Q: The target is a eukaryotic glutaredoxin domain-containing protein: MSAAQTKTDSIIAENAVAVFSKSYCPYCKATKQLLNDLNAKYYSIELDQVDDGSAIQAYLKEKTNQGSVPNIFIGQKHVGGNSDLQAKNKKELEAQLKELNVIVA

The starting binder is a nanobody: EVQLVESGGGVVQPGGSLRLSCAASGSISKFNTMAWYRQAPGKQRELVALITRSGSTISADSVKGRFTISRVNAKDTVYLQMNSLRPEDTALYYCYMVQFRVRENLKYWGQGTLVTVSS

In silico complex, binder last:
Amino acid sequence: MSAAQTKTDSIIAENAVAVFSKSYCPYCKATKQLLNDLNAKYYSIELDQVDDGSAIQAYLKEKTNQGSVPNIFIGQKHVGGNSDLQAKNKKELEAQLKELNVIVA
Amino acid sequence: EVQLVESGGGVVQPGGSLRLSCAASGSISKFNTMAWYRQAPGKQRELVALITRSGSTISADSVKGRFTISRVNAKDTVYLQMNSLRPEDTALYYCYMVQFRVRENLKYWGQGTLVTVSS
């Protein structure tokens, strides 16, 4: 298993919300804004700012069939991109995040 | 606060089986993620398998179909059943548990149990 695969899988396993992102991506910004508006804790990694970013993105494509960012995981399950996150019922999303202990009660 | 103690490692021939146990000093029902990692000498630690609080499991492709993670909350124990062992499975195997918290997650590692697969 490559270093990029190990790093990616560990990020997903260890964080209730994980956002694989690029710093210039407007959809990544929109994802972060939604999570911030919900006061939700999340982990993000800016793939354009790390040496192994391309390898991580390639692995995510193999793992999820999604090559684009933001690539979002909640509760260790693949959500998809920003449009998938924005399409969720907000009350249900908020309840899910609260159950995962990433929103202050 | 919580201590994790692995057991069940040893020397086994290729094709053999081992069952690793990870006993927790406290309740495992509070953990969101329970996992097995492994590290071969000179290599980075890698995820082997994980199980969530809801019981969903994920395994690394290299062990899929051969290794099964499970847990028994009543015993505060997580298991790794390892079948069809190969020399490349030789590593120190670590138990790992995460409790998600608003500020920082609480993360616990065991000391590791050595698995050696040799002919």

A: All structures and effects on binding here are computed predictions, not measurements.

Q: Numbering sequentially along each chain, the first round changes the binder's Arg103 to Pro, in CDR3. The arginine only grazes the target's Lys41. What happens?

A: The design is superior by the score and becomes the running best. Proline also just grazes Lys41, but the binder's neighbouring Val102 gains packing against the target's Lys41 and Val102. Proline may steady the loop in a useful shape.

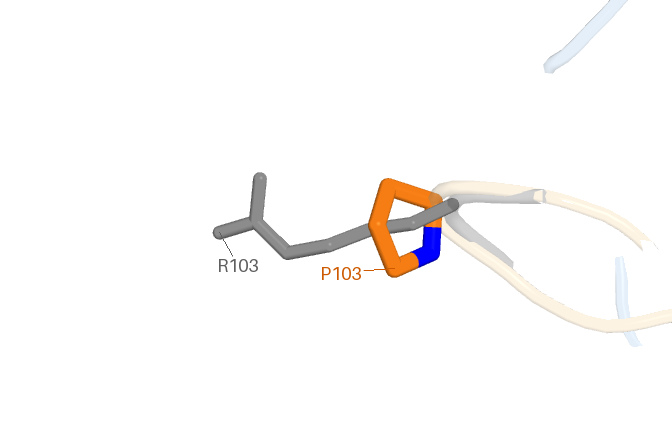
Arg103 to Pro, with no target residue close enough to draw; close-ups show old side chains gray, new ones orange and target residues blue. The close-ups each come from a single predicted structure, whose polar contacts are dashed; the text goes by what most predictions agree on, which may be fewer bonds.

Q: What about Asn32 to Tyr, in CDR1? The asparagine skims the target's Gln76.

A: The score is essentially unchanged, so Asn32 stays. Tyrosine packs against the target's Leu100, while the binder's Tyr37 loses hydrogen bonds to the target's Ser10 and Glu14. Gains and losses may cancel.

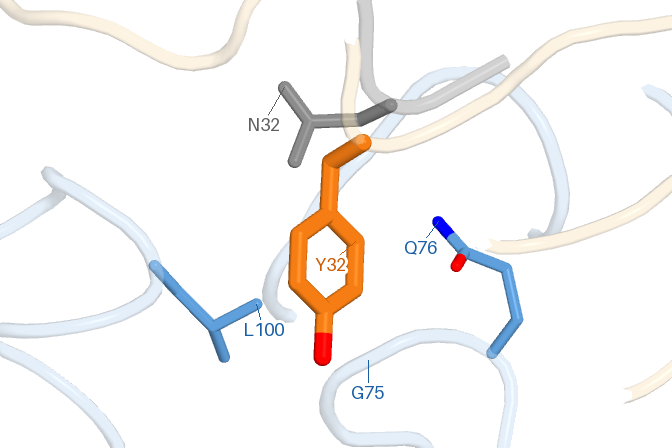
Asn32 to Tyr, with target Gly75, Gln76 and Leu100.

Q: Asn105, in CDR3, hydrogen-bonds to the target's Lys41 and Glu14 backbone. How does Asn105 to Thr fare?

A: It is expected to reduce affinity and is dropped. Threonine keeps the Lys41 bond but misses Glu14, and the binder's Arg101 loses its backbone bond to Lys41. The shorter side chain probably cannot bridge both partners.

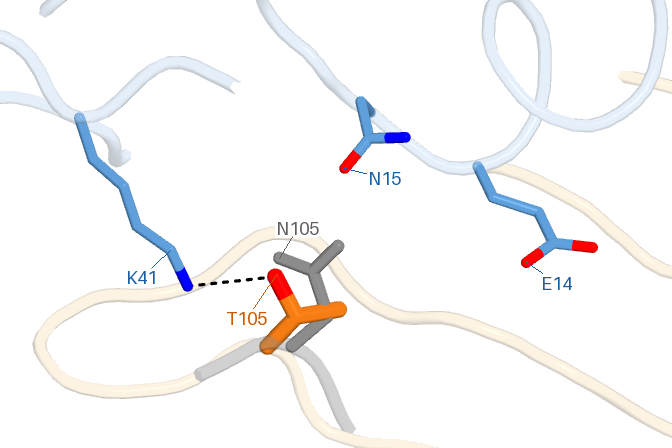
Asn105 to Thr, with target Glu14, Asn15 and Lys41.

Q: And Pro103 to Phe, where proline brushes the target's Lys41?

A: That is inferior by the score, so proline remains. The ring scarcely reaches the target's Lys41 and Val104. Despite gains elsewhere, including a salt bridge from binder Lys107 to target Glu14, the binder's Val102 loses the packing that came with proline. This suggests loop shape matters more here than bulk.

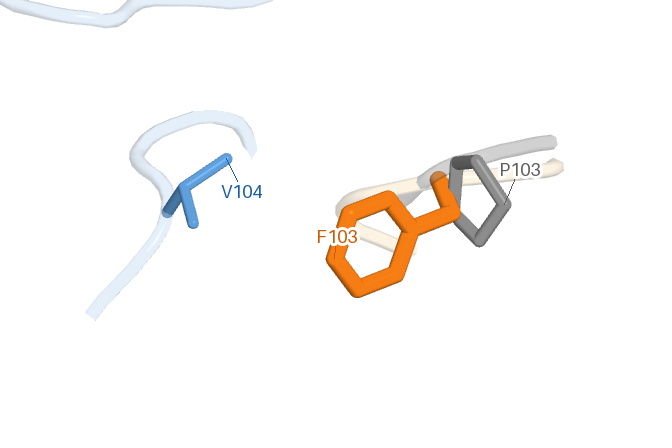
Pro103 to Phe, with target Val104.

Q: The binder's Phe100, in CDR3, rests against the target's Glu14, Asn15, Ala16 and Leu100. What does Phe100 to Leu do?

A: It is expected to reduce affinity sharply, and Phe100 stays. No reliable binding arrangement emerges, so there are no contacts to interpret. Leucine is hydrophobic too, but may lack the broad, flat surface this patch needs.

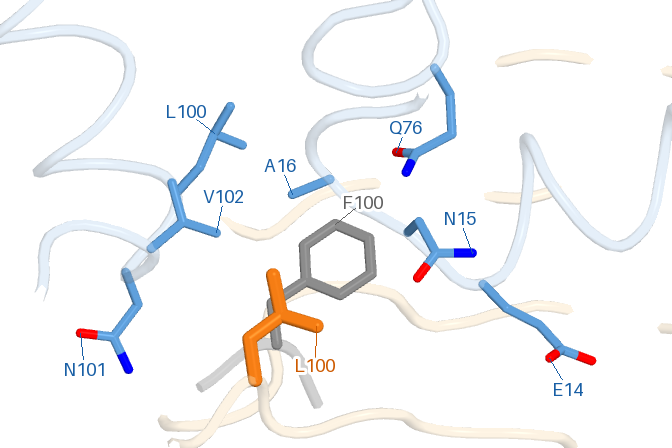
Phe100 to Leu, with target residues including Glu14, Asn15, Ala16 and Leu100.

Q: Next is Thr33 to Val, in CDR1. Threonine lies against the target's Ala13 and hydrogen-bonds to its backbone and to Gln76.

A: Far superior by the score, this becomes the running best. Valine packs against Gln76 and makes neither hydrogen bond, and a few contacts elsewhere disappear. The contacts alone do not explain the gain. Swapping a hydroxyl for a methyl preserves the branched shape and may lower the cost of shedding water.

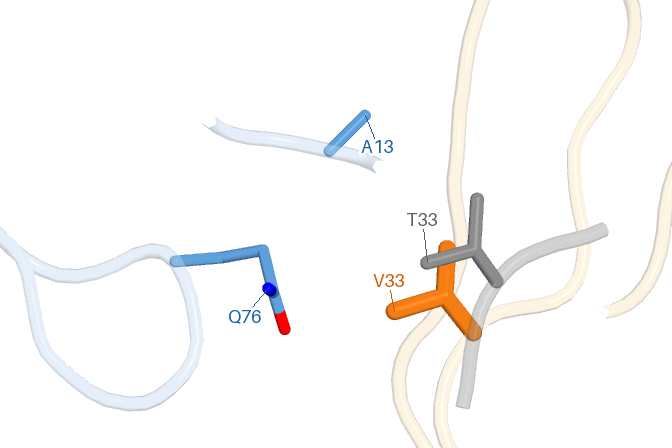
Thr33 to Val, with target Ala13 and Gln76.

Q: What of Phe100 to Tyr? The phenylalanine still covers the target's Glu14, Asn15, Ala16 and Leu100.

A: The design is far inferior by the score and is set aside. Tyrosine keeps the first three contacts, hydrogen-bonds to the target's Gln76 and makes a backbone bond to its Asn101. However, it leaves Leu100, and the binder's Val33 loses Gln76. The added hydroxyl seems to disturb a close fit.

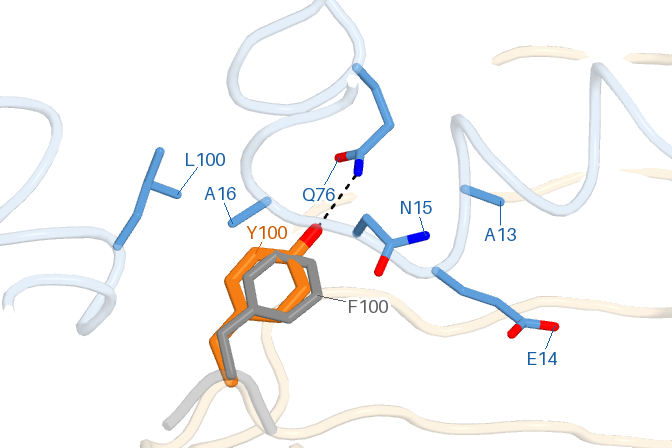
Phe100 to Tyr, with target residues including Glu14, Asn15, Ala16, Gln76 and Leu100.

Q: And Phe100 to Val, replacing the ring on that same patch?

A: A large reduction in affinity is expected, so the running best stands. The binder finds no dependable placement, plausibly because valine is too small to span the patch.

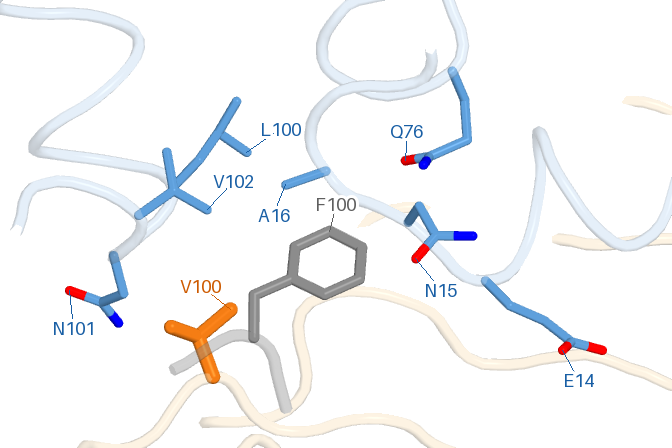
Phe100 to Val, laid onto the earlier design's pose, with target residues including Glu14, Asn15, Ala16 and Leu100.

Q: Phe100 to Leu returns, now alongside Val33, with the same ring contacts at stake. How does it do?

A: It is again far inferior by the score, with no trustworthy pose, and is discarded. Val33 apparently cannot compensate for losing the ring.

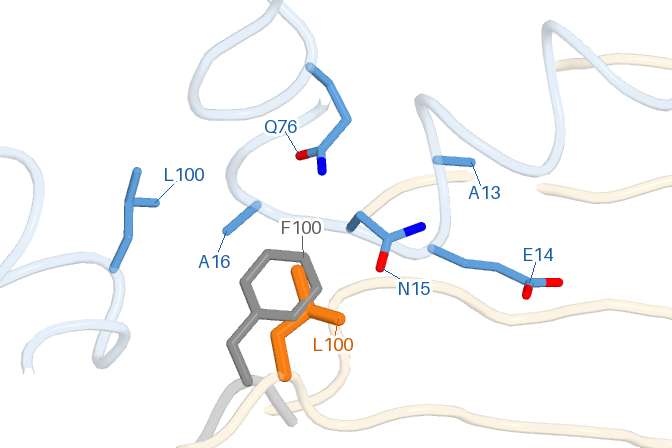
Phe100 to Leu, with target residues including Ala13, Glu14, Asn15, Ala16 and Leu100.

Q: What about Asn105 to Tyr? Asparagine still links the target's Lys41 and Glu14 backbone.

A: This is expected to reduce affinity greatly and is not kept. Tyrosine packs against the target's Asn15 and Lys41 and hydrogen-bonds to its Ala16 backbone. The binder shifts, losing Val33's packing on Gln76 and Arg101's backbone bond to Lys41. The ring is probably too bulky for the original arrangement.

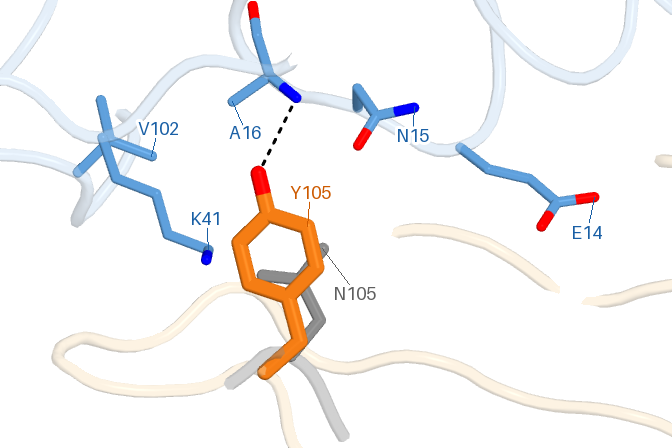
Asn105 to Tyr, with target Glu14, Asn15, Ala16, Lys41 and Val102.

Q: And Asn105 to Asp, replacing the amide that makes those two hydrogen bonds?

A: It is inferior by the score, and Asn105 stays. The binder docks differently, with aspartate forming a salt bridge to the target's Lys7 but lying near its like-charged Asp52. Aspartate lacks the amide's hydrogen-bond donor, and its charge may be unwelcome near Glu14 at the original site.

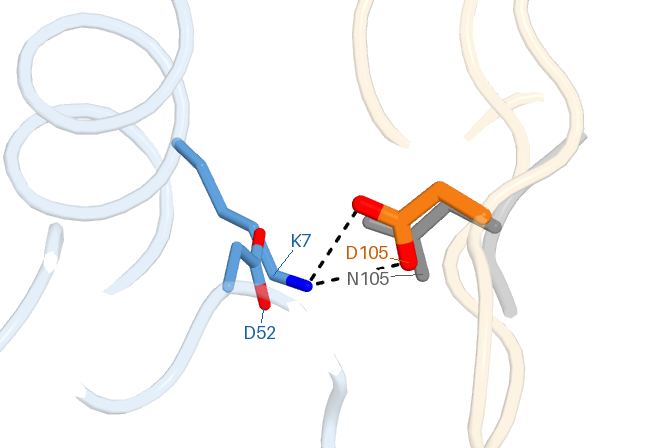
Asn105 to Asp, with the two binders superimposed and target Lys7 and Asp52.

Q: The binder's Val33 sits against the target's Gln76. What follows from Val33 to Ser?

A: A steep reduction in affinity is expected, so valine is retained. Serine restores threonine's hydrogen bonds to Gln76 and the target's Ala13 backbone. Since both hydroxyl-bearing residues trail valine, nonpolar packing appears to be worth more here than those bonds.

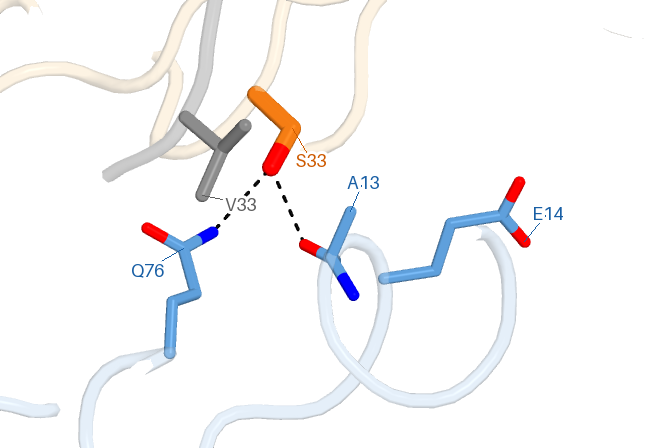
Val33 to Ser, with target Ala13, Glu14 and Gln76.

Q: And Val33 to Phe, starting from that same Gln76 contact?

A: Far inferior by the score, it is left behind. The ring packs against the target's Ala13 and Glu14, while the binder's Tyr37 and Tyr96 both lose contact with Glu14. It likely crowds them out, suggesting that size matters as well as hydrophobicity.

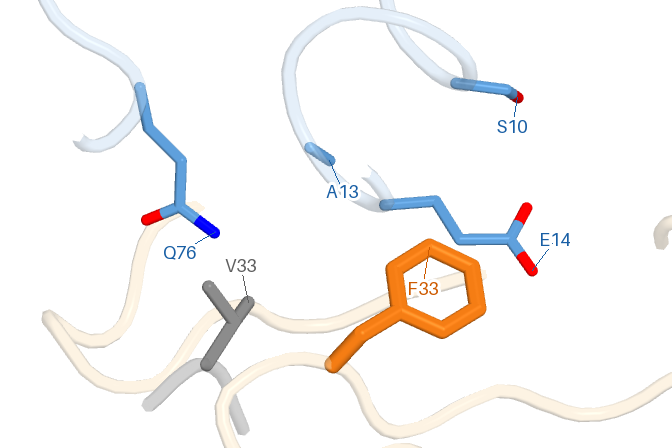
Val33 to Phe, with target Ser10, Ala13, Glu14 and Gln76.

Q: In CDR2, Ser56 has only a glancing contact with the target's Lys77. What does Ser56 to Asp bring?

A: It is expected to enhance affinity and joins the running best. Aspartate forms a salt bridge with Lys77 without other contacts changing, so pairing those opposite charges is the likely reason.

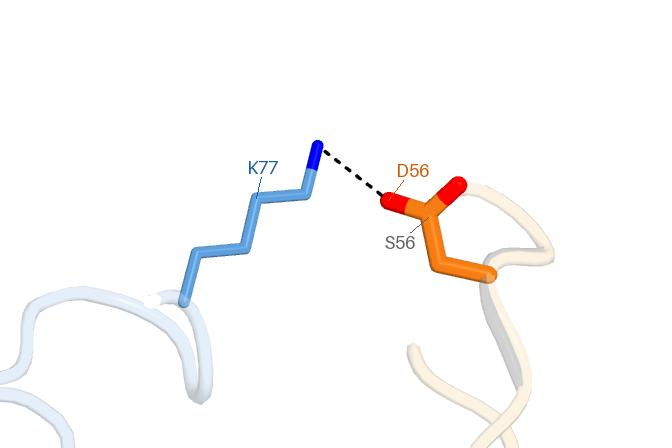
Ser56 to Asp, with target Lys77.

Q: How does Asn32 to Tyr fare with Val33 and Asp56 present? The asparagine now grazes the target's Leu100.

A: This time it is far inferior by the score, so Asn32 stays. Tyrosine packs against Leu100 and hydrogen-bonds to the target's Glu99 backbone, while the binder's Leu47 loses the target's Ala13. Those contacts hardly explain so large a drop, but a once neutral change can evidently become costly on another background.

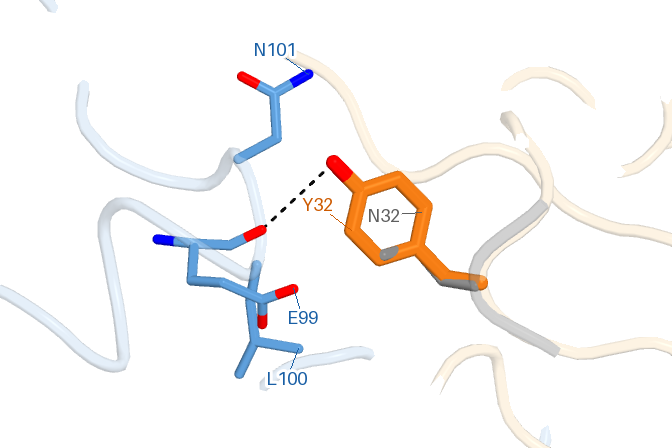
Asn32 to Tyr, with target Glu99, Leu100 and Asn101.

Q: What about Ser54 to Asn, in CDR2, where serine has no consistent target contact?

A: The score stays about level, and serine is kept. Asparagine only brushes the target's Glu99, probably too lightly to matter.

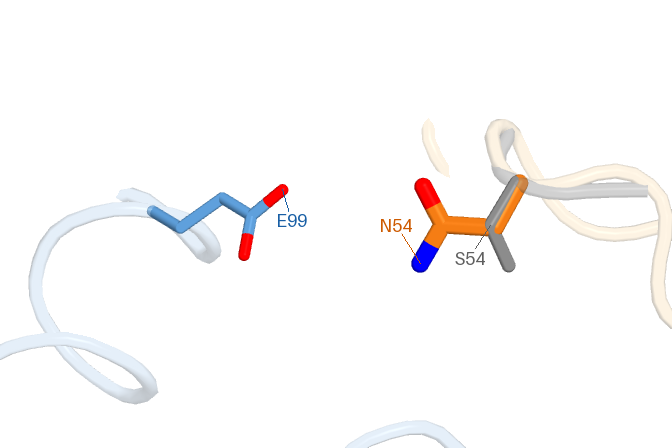
Ser54 to Asn, with target Glu99.

Q: Which design is best overall?

A: The one combining Arg103 to Pro, Thr33 to Val and Ser56 to Asp. It is far superior to the start by the score, and its interface is predicted with confidence: EVQLVESGGGVVQPGGSLRLSCAASGSISKFNVMAWYRQAPGKQRELVALITRSGDTISADSVKGRFTISRVNAKDTVYLQMNSLRPEDTALYYCYMVQFRVPENLKYWGQGTLVTVSS

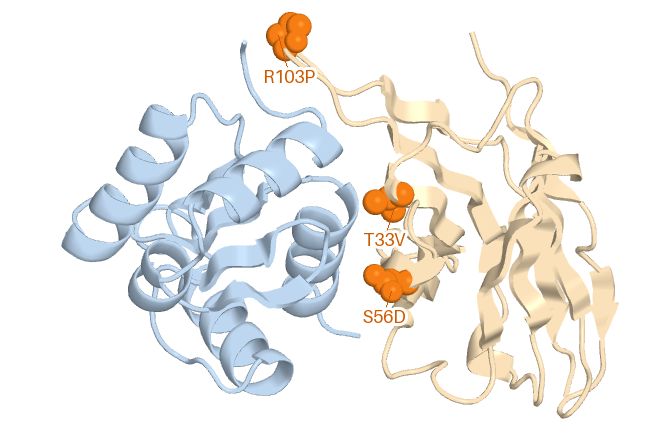
The final complex, with the target pale blue, the binder pale orange and side chains that differ from the start as orange spheres.

Q: What does this target want from a binder?

A: The predictions favor phenylalanine at binder position 100, covering the target's Glu14, Asn15, Ala16 and Leu100, and a small, branched, nonpolar residue at 33 against its Gln76. They also favor an acidic residue at 56 facing the target's Lys77, and proline at 103 with asparagine at 105 beside its Lys41.

The binder's Arg101 and Val102 also hold Lys41, its Tyr37 and Tyr96 engage Glu14, and its Leu47 and Leu50 cover Ala13, though these positions are untested.

The predictions argue against aliphatic residues or tyrosine at 100, hydroxyls or a large ring at 33, phenylalanine at 103, and threonine, tyrosine or aspartate at 105. Tyrosine at 32 is neutral at best. Extra hydrogen bonds are not expected to repay disturbing the existing fit.